The starting design is an antibody Fv, with a heavy chain (HC) and a light chain (LC), modelled against an Escherichia coli fimbrial family protein, possibly a single domain of it. All structures and binding outcomes here are computational estimates, and none has been measured.

Target sequence: MEFGNVFINKINGTNYRQDAKYTLSCGNKASDDLQMQLKGNTAVINGETVLSTNIAGLGVRIENAADNSLFAVGENTWTPFNFNTQPQLKAVPVKQSGVQLTPSEFNASLTMVVDYQ

Starting design: VH: QVQLVQSGAEVKKPGESVKVSCKASGYDFTKYIIHWVRQAPGQGLEWMGWIRARSDSMQYNEKFKGRVTITADKSTSTAYMELSSLRSEDTAVYYCARMLGKETYWGQGTTVTVSS VL: DIQMTQSPSSLSASVGDRVTITCKASQNLNGALAWYQQKPGKAPKLLISSASTLASGVPSRFSGSGSGTDFTLTISSLQPEDFATYFCQQKLRYPRTFGQGTKVEIK

Numbering is sequential along each chain, and residues without an HC or LC label belong to the target.

In CDR-H2, HC Arg52 and HC Arg54 form salt bridges with Asp115, while HC Trp50 and HC Gln59 engage Trp78. HC Ile33 rests against Gln117. In CDR-H3, HC Leu100 lies against Ser31, Asp33, Tyr116 and Gln117, and the HC Gly101 backbone hydrogen-bonds to Asp33. From CDR-L3, LC Tyr94 meets Gln35, Trp78 and Pro80, and LC Arg96 hydrogen-bonds to Gln117. Each trial is built on and compared with the working design, the best so far.

## Trial 1

HC I33L/LC Y94F ranks about level with the starting design, which is retained. LC Phe94 keeps the contact with Pro80 but loses Trp78 and, lacking a hydroxyl, the hydrogen bond to Gln35. HC Leu33 still rests on Gln117 and adds a backbone-to-backbone hydrogen bond with it. Gains and losses may cancel.

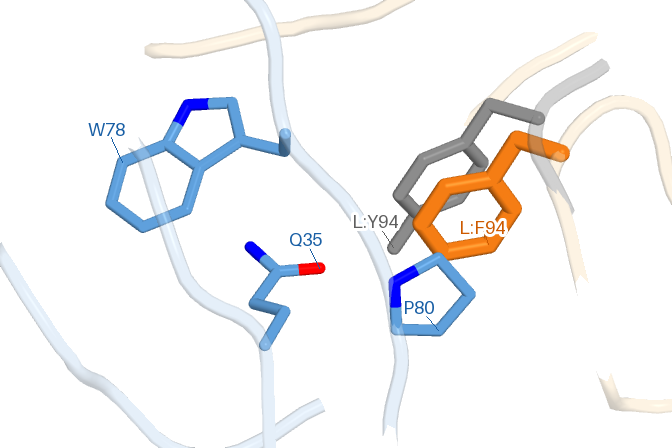
LC Y94F near Gln35, Trp78 and Pro80, with the old side chain gray, the new one orange and target residues blue. Only one of the repeated predictions is pictured each time, with dashes for its possible hydrogen bonds; a bond that most other predictions lack is treated as absent in the text.

## Trial 2

HC M58T/LC A55Q underperforms in silico and is not kept. HC Met58 only grazes Asn76 and Trp78, and LC Ala55 has no stable target contact. The variant cannot be placed reliably, and these sparse contacts do not explain the decline.

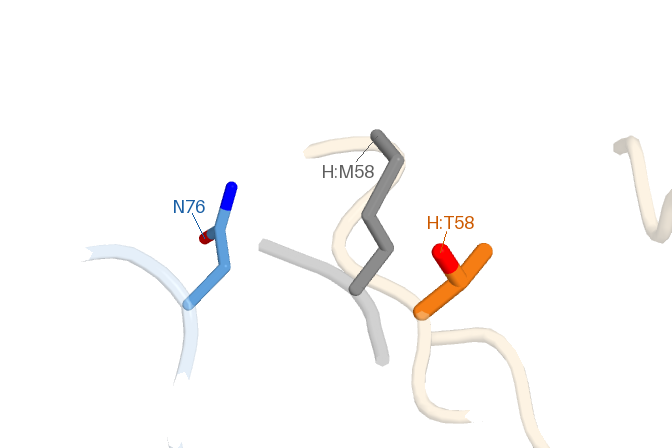
HC M58T beside Asn76.

## Trial 3

HC R54H/LC R93Q ranks far worse, with no dependable binding geometry. HC Arg54 pairs with Asp115, whereas LC Arg93 only brushes Asn64 and Pro80. Histidine is shorter than arginine and mostly neutral, so losing the salt bridge is a plausible cost, although both mutations remove a positive charge.

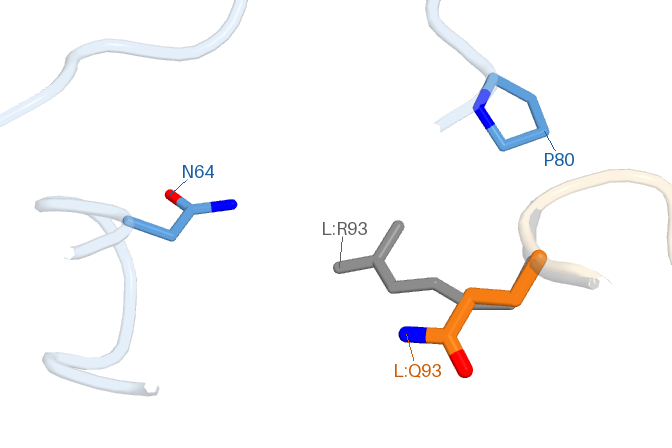
LC R93Q laid onto the earlier pose, near Asn64 and Pro80.

## Trial 4

HC R52K/LC Y94M is computed to be strongly unfavorable, and its placement is uncertain. HC Arg52 binds both Asp115 and the Tyr116 backbone, and lysine preserves its charge. Methionine offers neither the ring nor the hydroxyl that LC Tyr94 presents to Gln35, Trp78 and Pro80, which may be the larger disturbance.

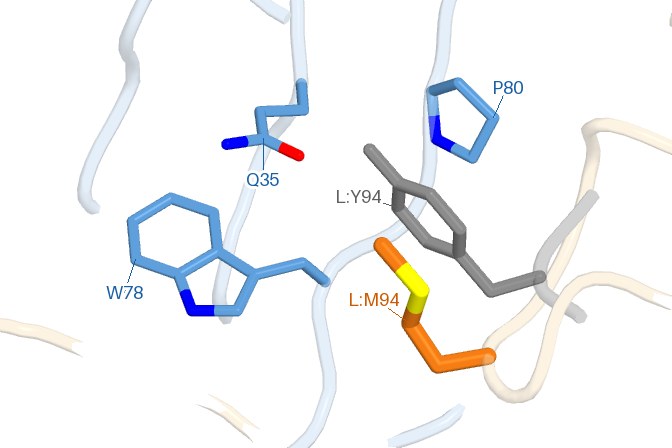
LC Y94M with Gln35, Trp78 and Pro80.

## Trial 5

HC Q59L/LC Y94L underperforms by a wide margin in silico, yielding no trustworthy complex. Leucine's side chain cannot reproduce the hydrogen bond from HC Gln59 to the Trp78 backbone, or that from LC Tyr94 to Gln35. Both original residues engage Trp78, so the pair may weaken one patch from two sides.

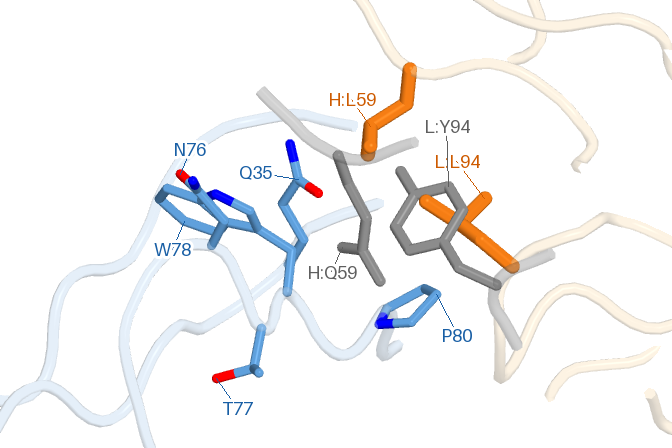
HC Q59L/LC Y94L near Gln35, Trp78 and Pro80.

## Trial 6

HC R52V/R54Y ranks much worse, and the model settles on no clear orientation. Both arginines that pair with Asp115 become uncharged residues. This probably leaves the carboxylate without a complementary partner, and valine has no polar group to offer the Tyr116 backbone.

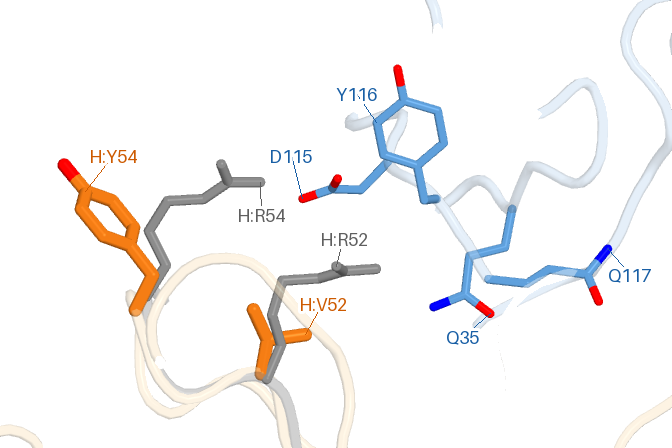
HC R52V/R54Y laid onto the earlier pose, near Asp115, Tyr116 and Gln117.

## Trial 7

HC K31R/R54A is computed to be highly unfavorable, with the docking unresolved. HC Lys31 makes only slight contact with Tyr116, and arginine retains its charge. Alanine cannot form the HC Arg54 salt bridge to Asp115. Every replacement of this arginine so far accompanies a large decline, though always alongside another mutation.

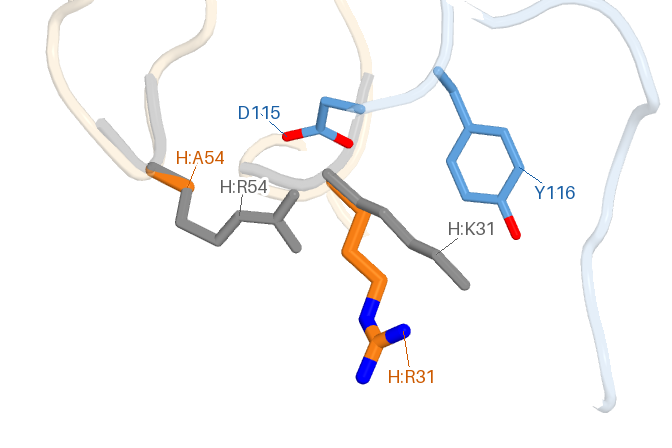
HC K31R/R54A laid onto the earlier pose, near Asp115 and Tyr116.

## Trial 8

HC S57K/LC Y94H falls far behind in silico and gives no reliable pose. HC Ser57 sits at the edge of Trp78, where lysine adds length and charge. Histidine keeps a ring at LC position 94, but a smaller, more polar one that may cover Trp78 and Pro80 poorly.

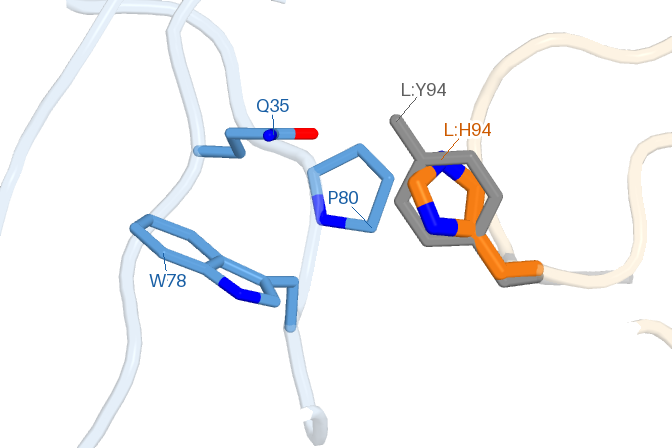
LC Y94H laid onto the earlier pose, near Gln35, Trp78 and Pro80.

## Trial 9

HC R52K/G101L ranks far worse, leaving the interface undefined. HC Gly101 approaches Asp33 closely enough for a backbone hydrogen bond, and leucine could crowd that approach or alter the loop's shape. Its effect cannot be separated from that of lysine replacing HC Arg52 at Asp115.

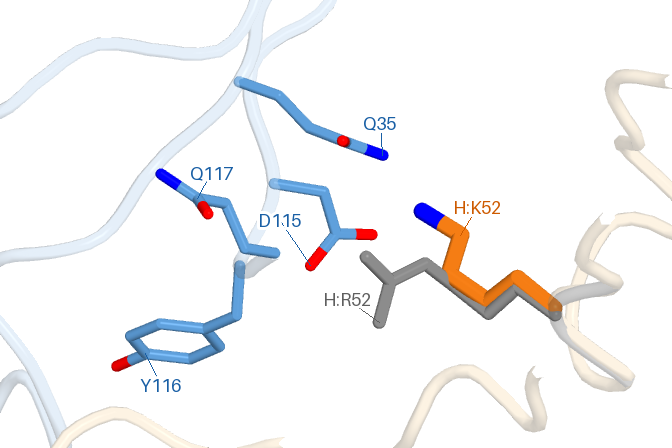
HC R52K laid onto the earlier pose, near Asp115, Tyr116 and Gln117.

## Trial 10

HC S57L/LC Y94H is computed to be very unfavorable, again without a credible placement. A hydrophobic residue at HC position 57, beside Trp78, gives the same outcome as the lysine of trial 8. Suspicion therefore falls on the shared loss of LC Tyr94, although both replacements also enlarge HC Ser57.

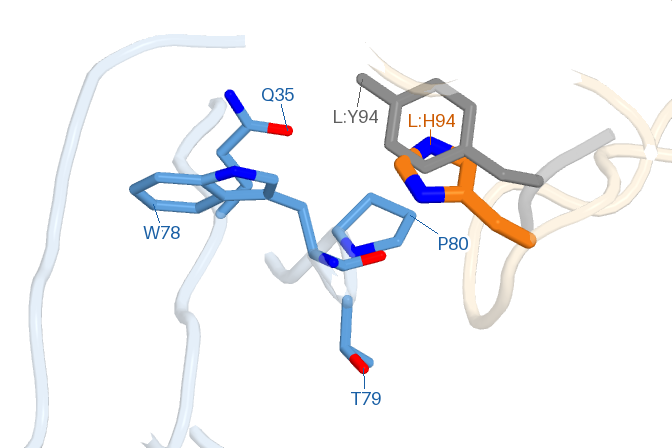
LC Y94H among Gln35, Trp78, Thr79 and Pro80.

## Trial 11

LC L92F/Y94N underperforms severely in silico and cannot be positioned with confidence. LC Leu92 only skims Pro80. Asparagine can form hydrogen bonds, but probably lacks the reach and flat surface with which LC Tyr94 spans Gln35, Trp78 and Pro80. The starting design remains the working design.

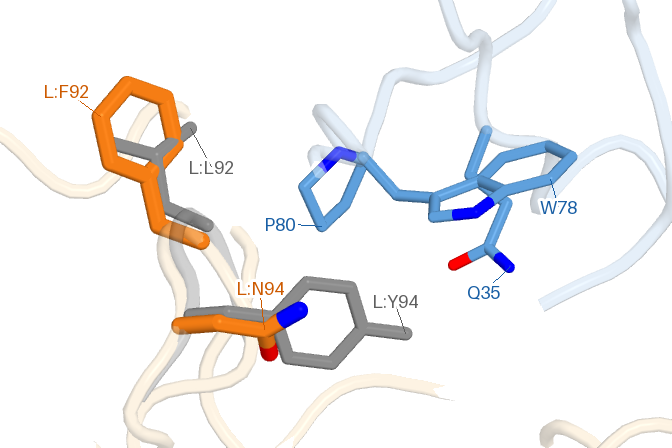
LC L92F/Y94N laid onto the earlier pose, near Gln35, Trp78 and Pro80.

## Trial 12

HC I33N/LC A32Y ranks better and becomes the working design. LC Ala32, in CDR-L1, has no lasting target contact. LC Tyr32 reaches Phe81, Asn82 and Thr85, hydrogen-bonding to the backbones of the latter two and to the Thr85 side chain. HC Asn33 preserves the contact with Gln117 and adds a hydrogen bond to Gln35, which HC Trp50 now also touches. Both new residues supply polar groups to polar partners, and either could account for the gain.

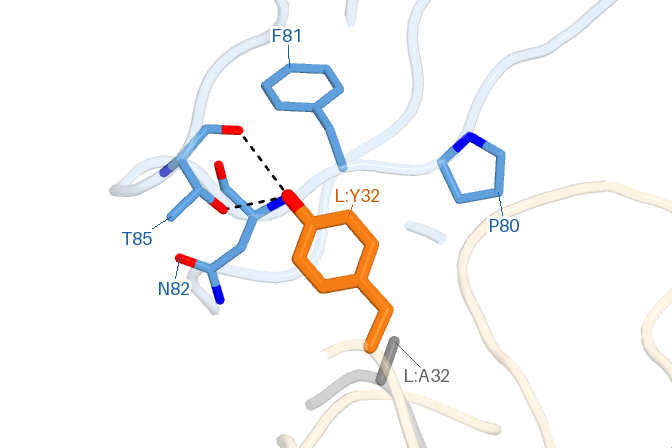
LC A32Y with Pro80, Phe81, Asn82 and Thr85.

## Trial 13

HC R52K/S55Y performs about equally in silico and is not adopted. HC Lys52 maintains the Asp115 salt bridge and regains the Tyr116 backbone hydrogen bond, which HC Arg52 lacks in the working design. HC Tyr55 only grazes Asp115, where HC Ser55 has no steady contact. Elsewhere, HC Tyr32 leaves Ala30, and LC Lys91 loses a salt bridge to Asp33. Lysine appears tolerated here, suggesting that its partner mutations drive the declines in trials 4 and 9.

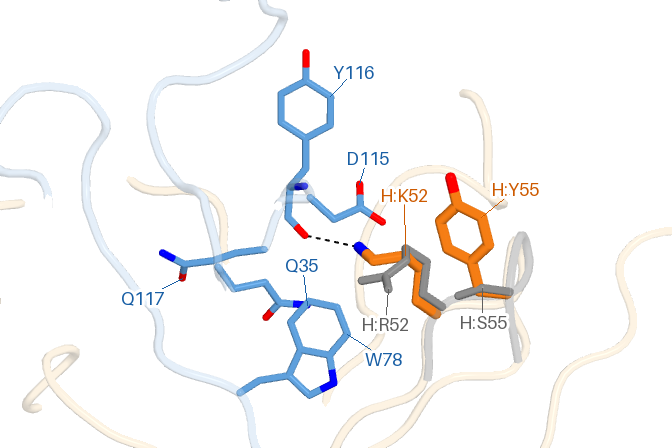
HC R52K/S55Y near Asp115, Tyr116 and Gln117.

## Trial 14

HC R52K/D56G is computed to be favorable, and both mutations are carried forward. HC Lys52 lies against Asp115 and hydrogen-bonds to the Tyr116 backbone, but the salt bridge is gone. LC Arg96 gains contact with Pro80, while the Ala30 and Asp33 contacts lost in trial 13 are lost again.

HC position 56 has no stable target contact before or after, so the contacts do not readily explain the improvement. Glycine may relax CDR-H2, or removing a negative charge may help a loop that faces Asp115.

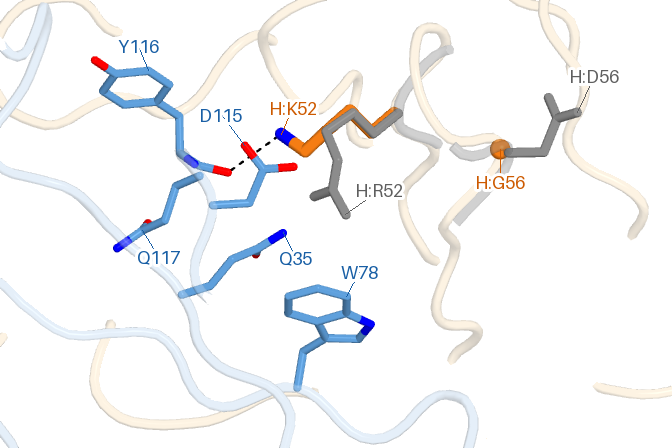
HC R52K/D56G near Trp78, Asp115 and Tyr116.

## Trial 15

HC Y32F/LC Y32W ranks worse and is set aside. LC Trp32 lies against Pro80 and Phe81 but loses the tyrosine's hydrogen bonds to Asn82 and Thr85, suggesting that a larger ring cannot substitute for them. HC Phe32 keeps Tyr116 and adds Ala30. HC Asn33 trades its Gln35 hydrogen bond for bonds to the Tyr116 and Gln117 backbones, while HC Trp50 loses Gln35 and HC Lys52 loses its bond to Tyr116.

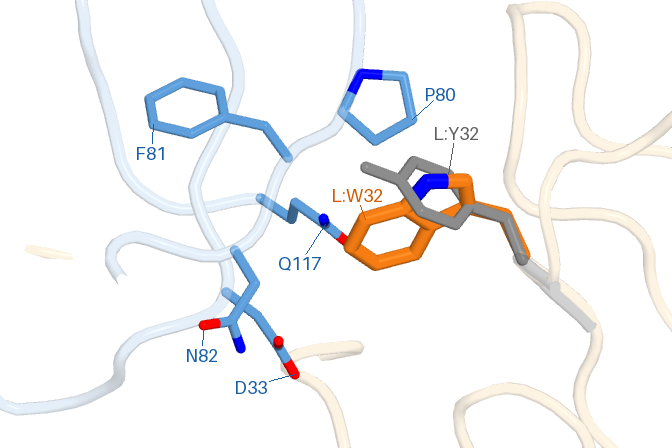
LC Y32W near Pro80, Phe81 and Asn82, with the earlier binder laid onto the new pose.

## Trial 16

HC L100M/LC Y94N is computed to be sharply unfavorable, with no well-defined complex. Methionine is a fairly conservative replacement for HC Leu100, which rests on Gln117. As in trial 11, asparagine removes the ring that meets Trp78 and Pro80, making it the likelier cause.

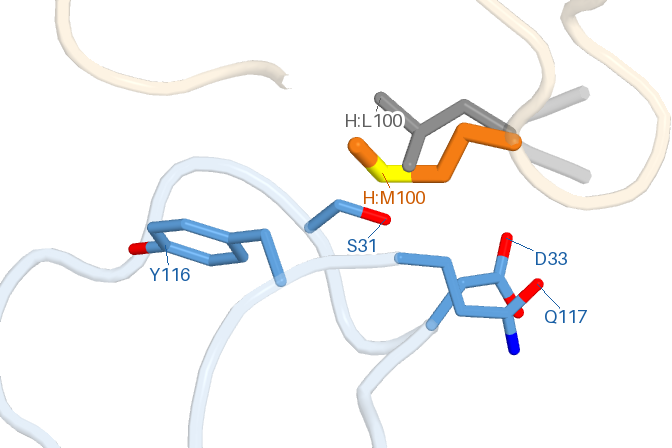
HC L100M with Ser31, Asp33, Tyr116 and Gln117.

## Trial 17

LC L92Y/R96Y outperforms the working design in silico and replaces it. LC Tyr96 reproduces the arginine's contact with Pro80 and hydrogen bond to Gln117, so neither seems to need a charge. LC Tyr92, like the leucine, stays peripheral to Thr79 and Pro80, though it also brushes Asn64. The clearest gain is next door, where LC Arg93 now hydrogen-bonds to Asn64 and lies against Thr79. The two mutations may together reseat CDR-L3.

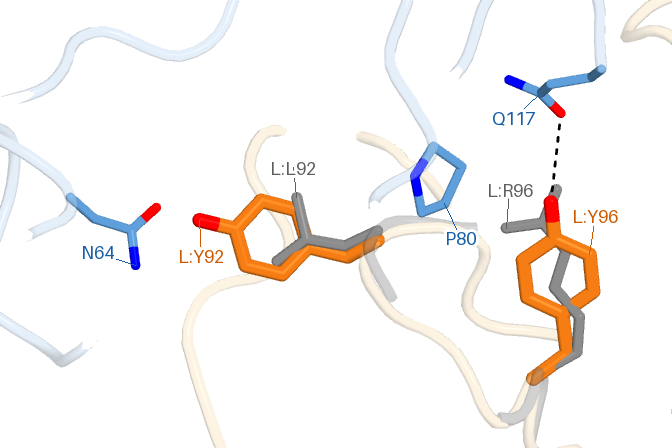
LC L92Y/R96Y near Asn64, Pro80 and Gln117.

## Trial 18

HC K31L/G101S leaves the ranking essentially unchanged and is not kept. HC Leu31 makes less contact with Tyr116 than the lysine does. HC Ser101 preserves the backbone hydrogen bond to Asp33 and adds another through its side chain, so a small residue appears to fit. HC Leu100 shifts from Gln117 to Asp33, and HC Ser57 settles against Trp78.

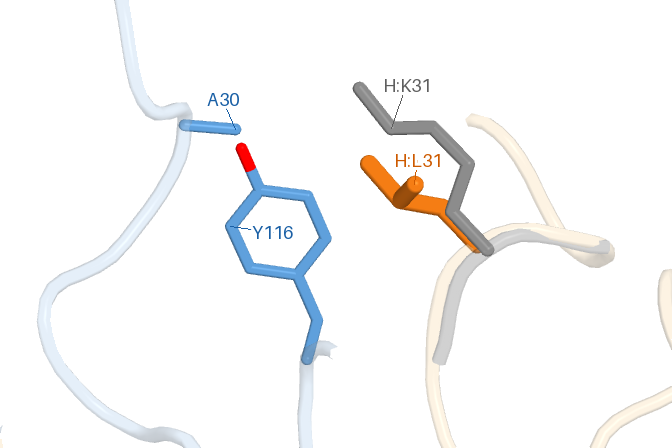
HC K31L beside Ala30 and Tyr116.

## What the predictions favor

The best design comes from trial 17 and carries HC I33N/R52K/D56G and LC A32Y/L92Y/R96Y. It ranks far better than the starting design, with a confidently predicted interface.

Final design: VH: QVQLVQSGAEVKKPGESVKVSCKASGYDFTKYNIHWVRQAPGQGLEWMGWIKARSGSMQYNEKFKGRVTITADKSTSTAYMELSSLRSEDTAVYYCARMLGKETYWGQGTTVTVSS VL: DIQMTQSPSSLSASVGDRVTITCKASQNLNGYLAWYQQKPGKAPKLLISSASTLASGVPSRFSGSGSGTDFTLTISSLQPEDFATYFCQQKYRYPYTFGQGTKVEIK

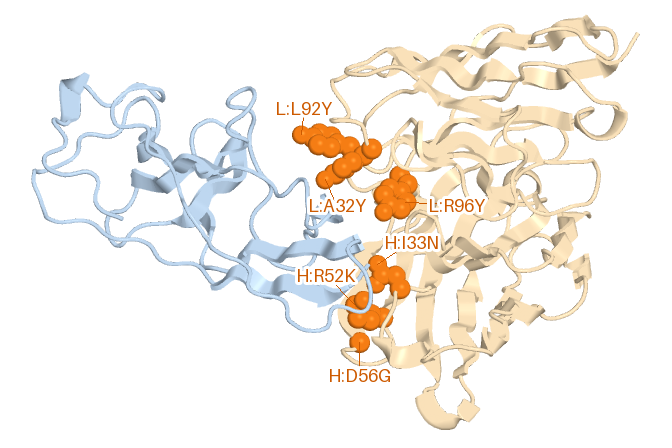
The final complex, with the target pale blue, the binder pale orange and side chains that differ from the start as orange spheres.

Because every trial pairs mutations, preferences at single positions remain inferences. Around Gln35, Trp78 and Pro80, the predictions favor aromatic surface combined with hydrogen bonding, supplied by LC Tyr94, LC Tyr96, HC Trp50 and HC Gln59. LC Tyr32 extends the interface to Phe81, Asn82 and Thr85, and LC Arg93 to Asn64 and Thr79. HC Asn33 provides a small polar link between Gln35 and Gln117.

Near Asp115 and Tyr116, the models favor lysine or arginine at HC position 52, with glycine at HC position 56 accompanying the lysine. HC Lys31 and HC Tyr32 cover Tyr116, and the hydrophobic HC Leu100 meets Gln117. HC position 101 suits glycine or serine, whose backbone can reach Asp33.

The predictions argue against replacing LC Tyr94, where only phenylalanine appears tolerated, and against tryptophan at LC position 32 or bulk at HC position 101. They also favor keeping HC Arg54: every variant without it ranks far worse, although its salt bridge is absent from the final model.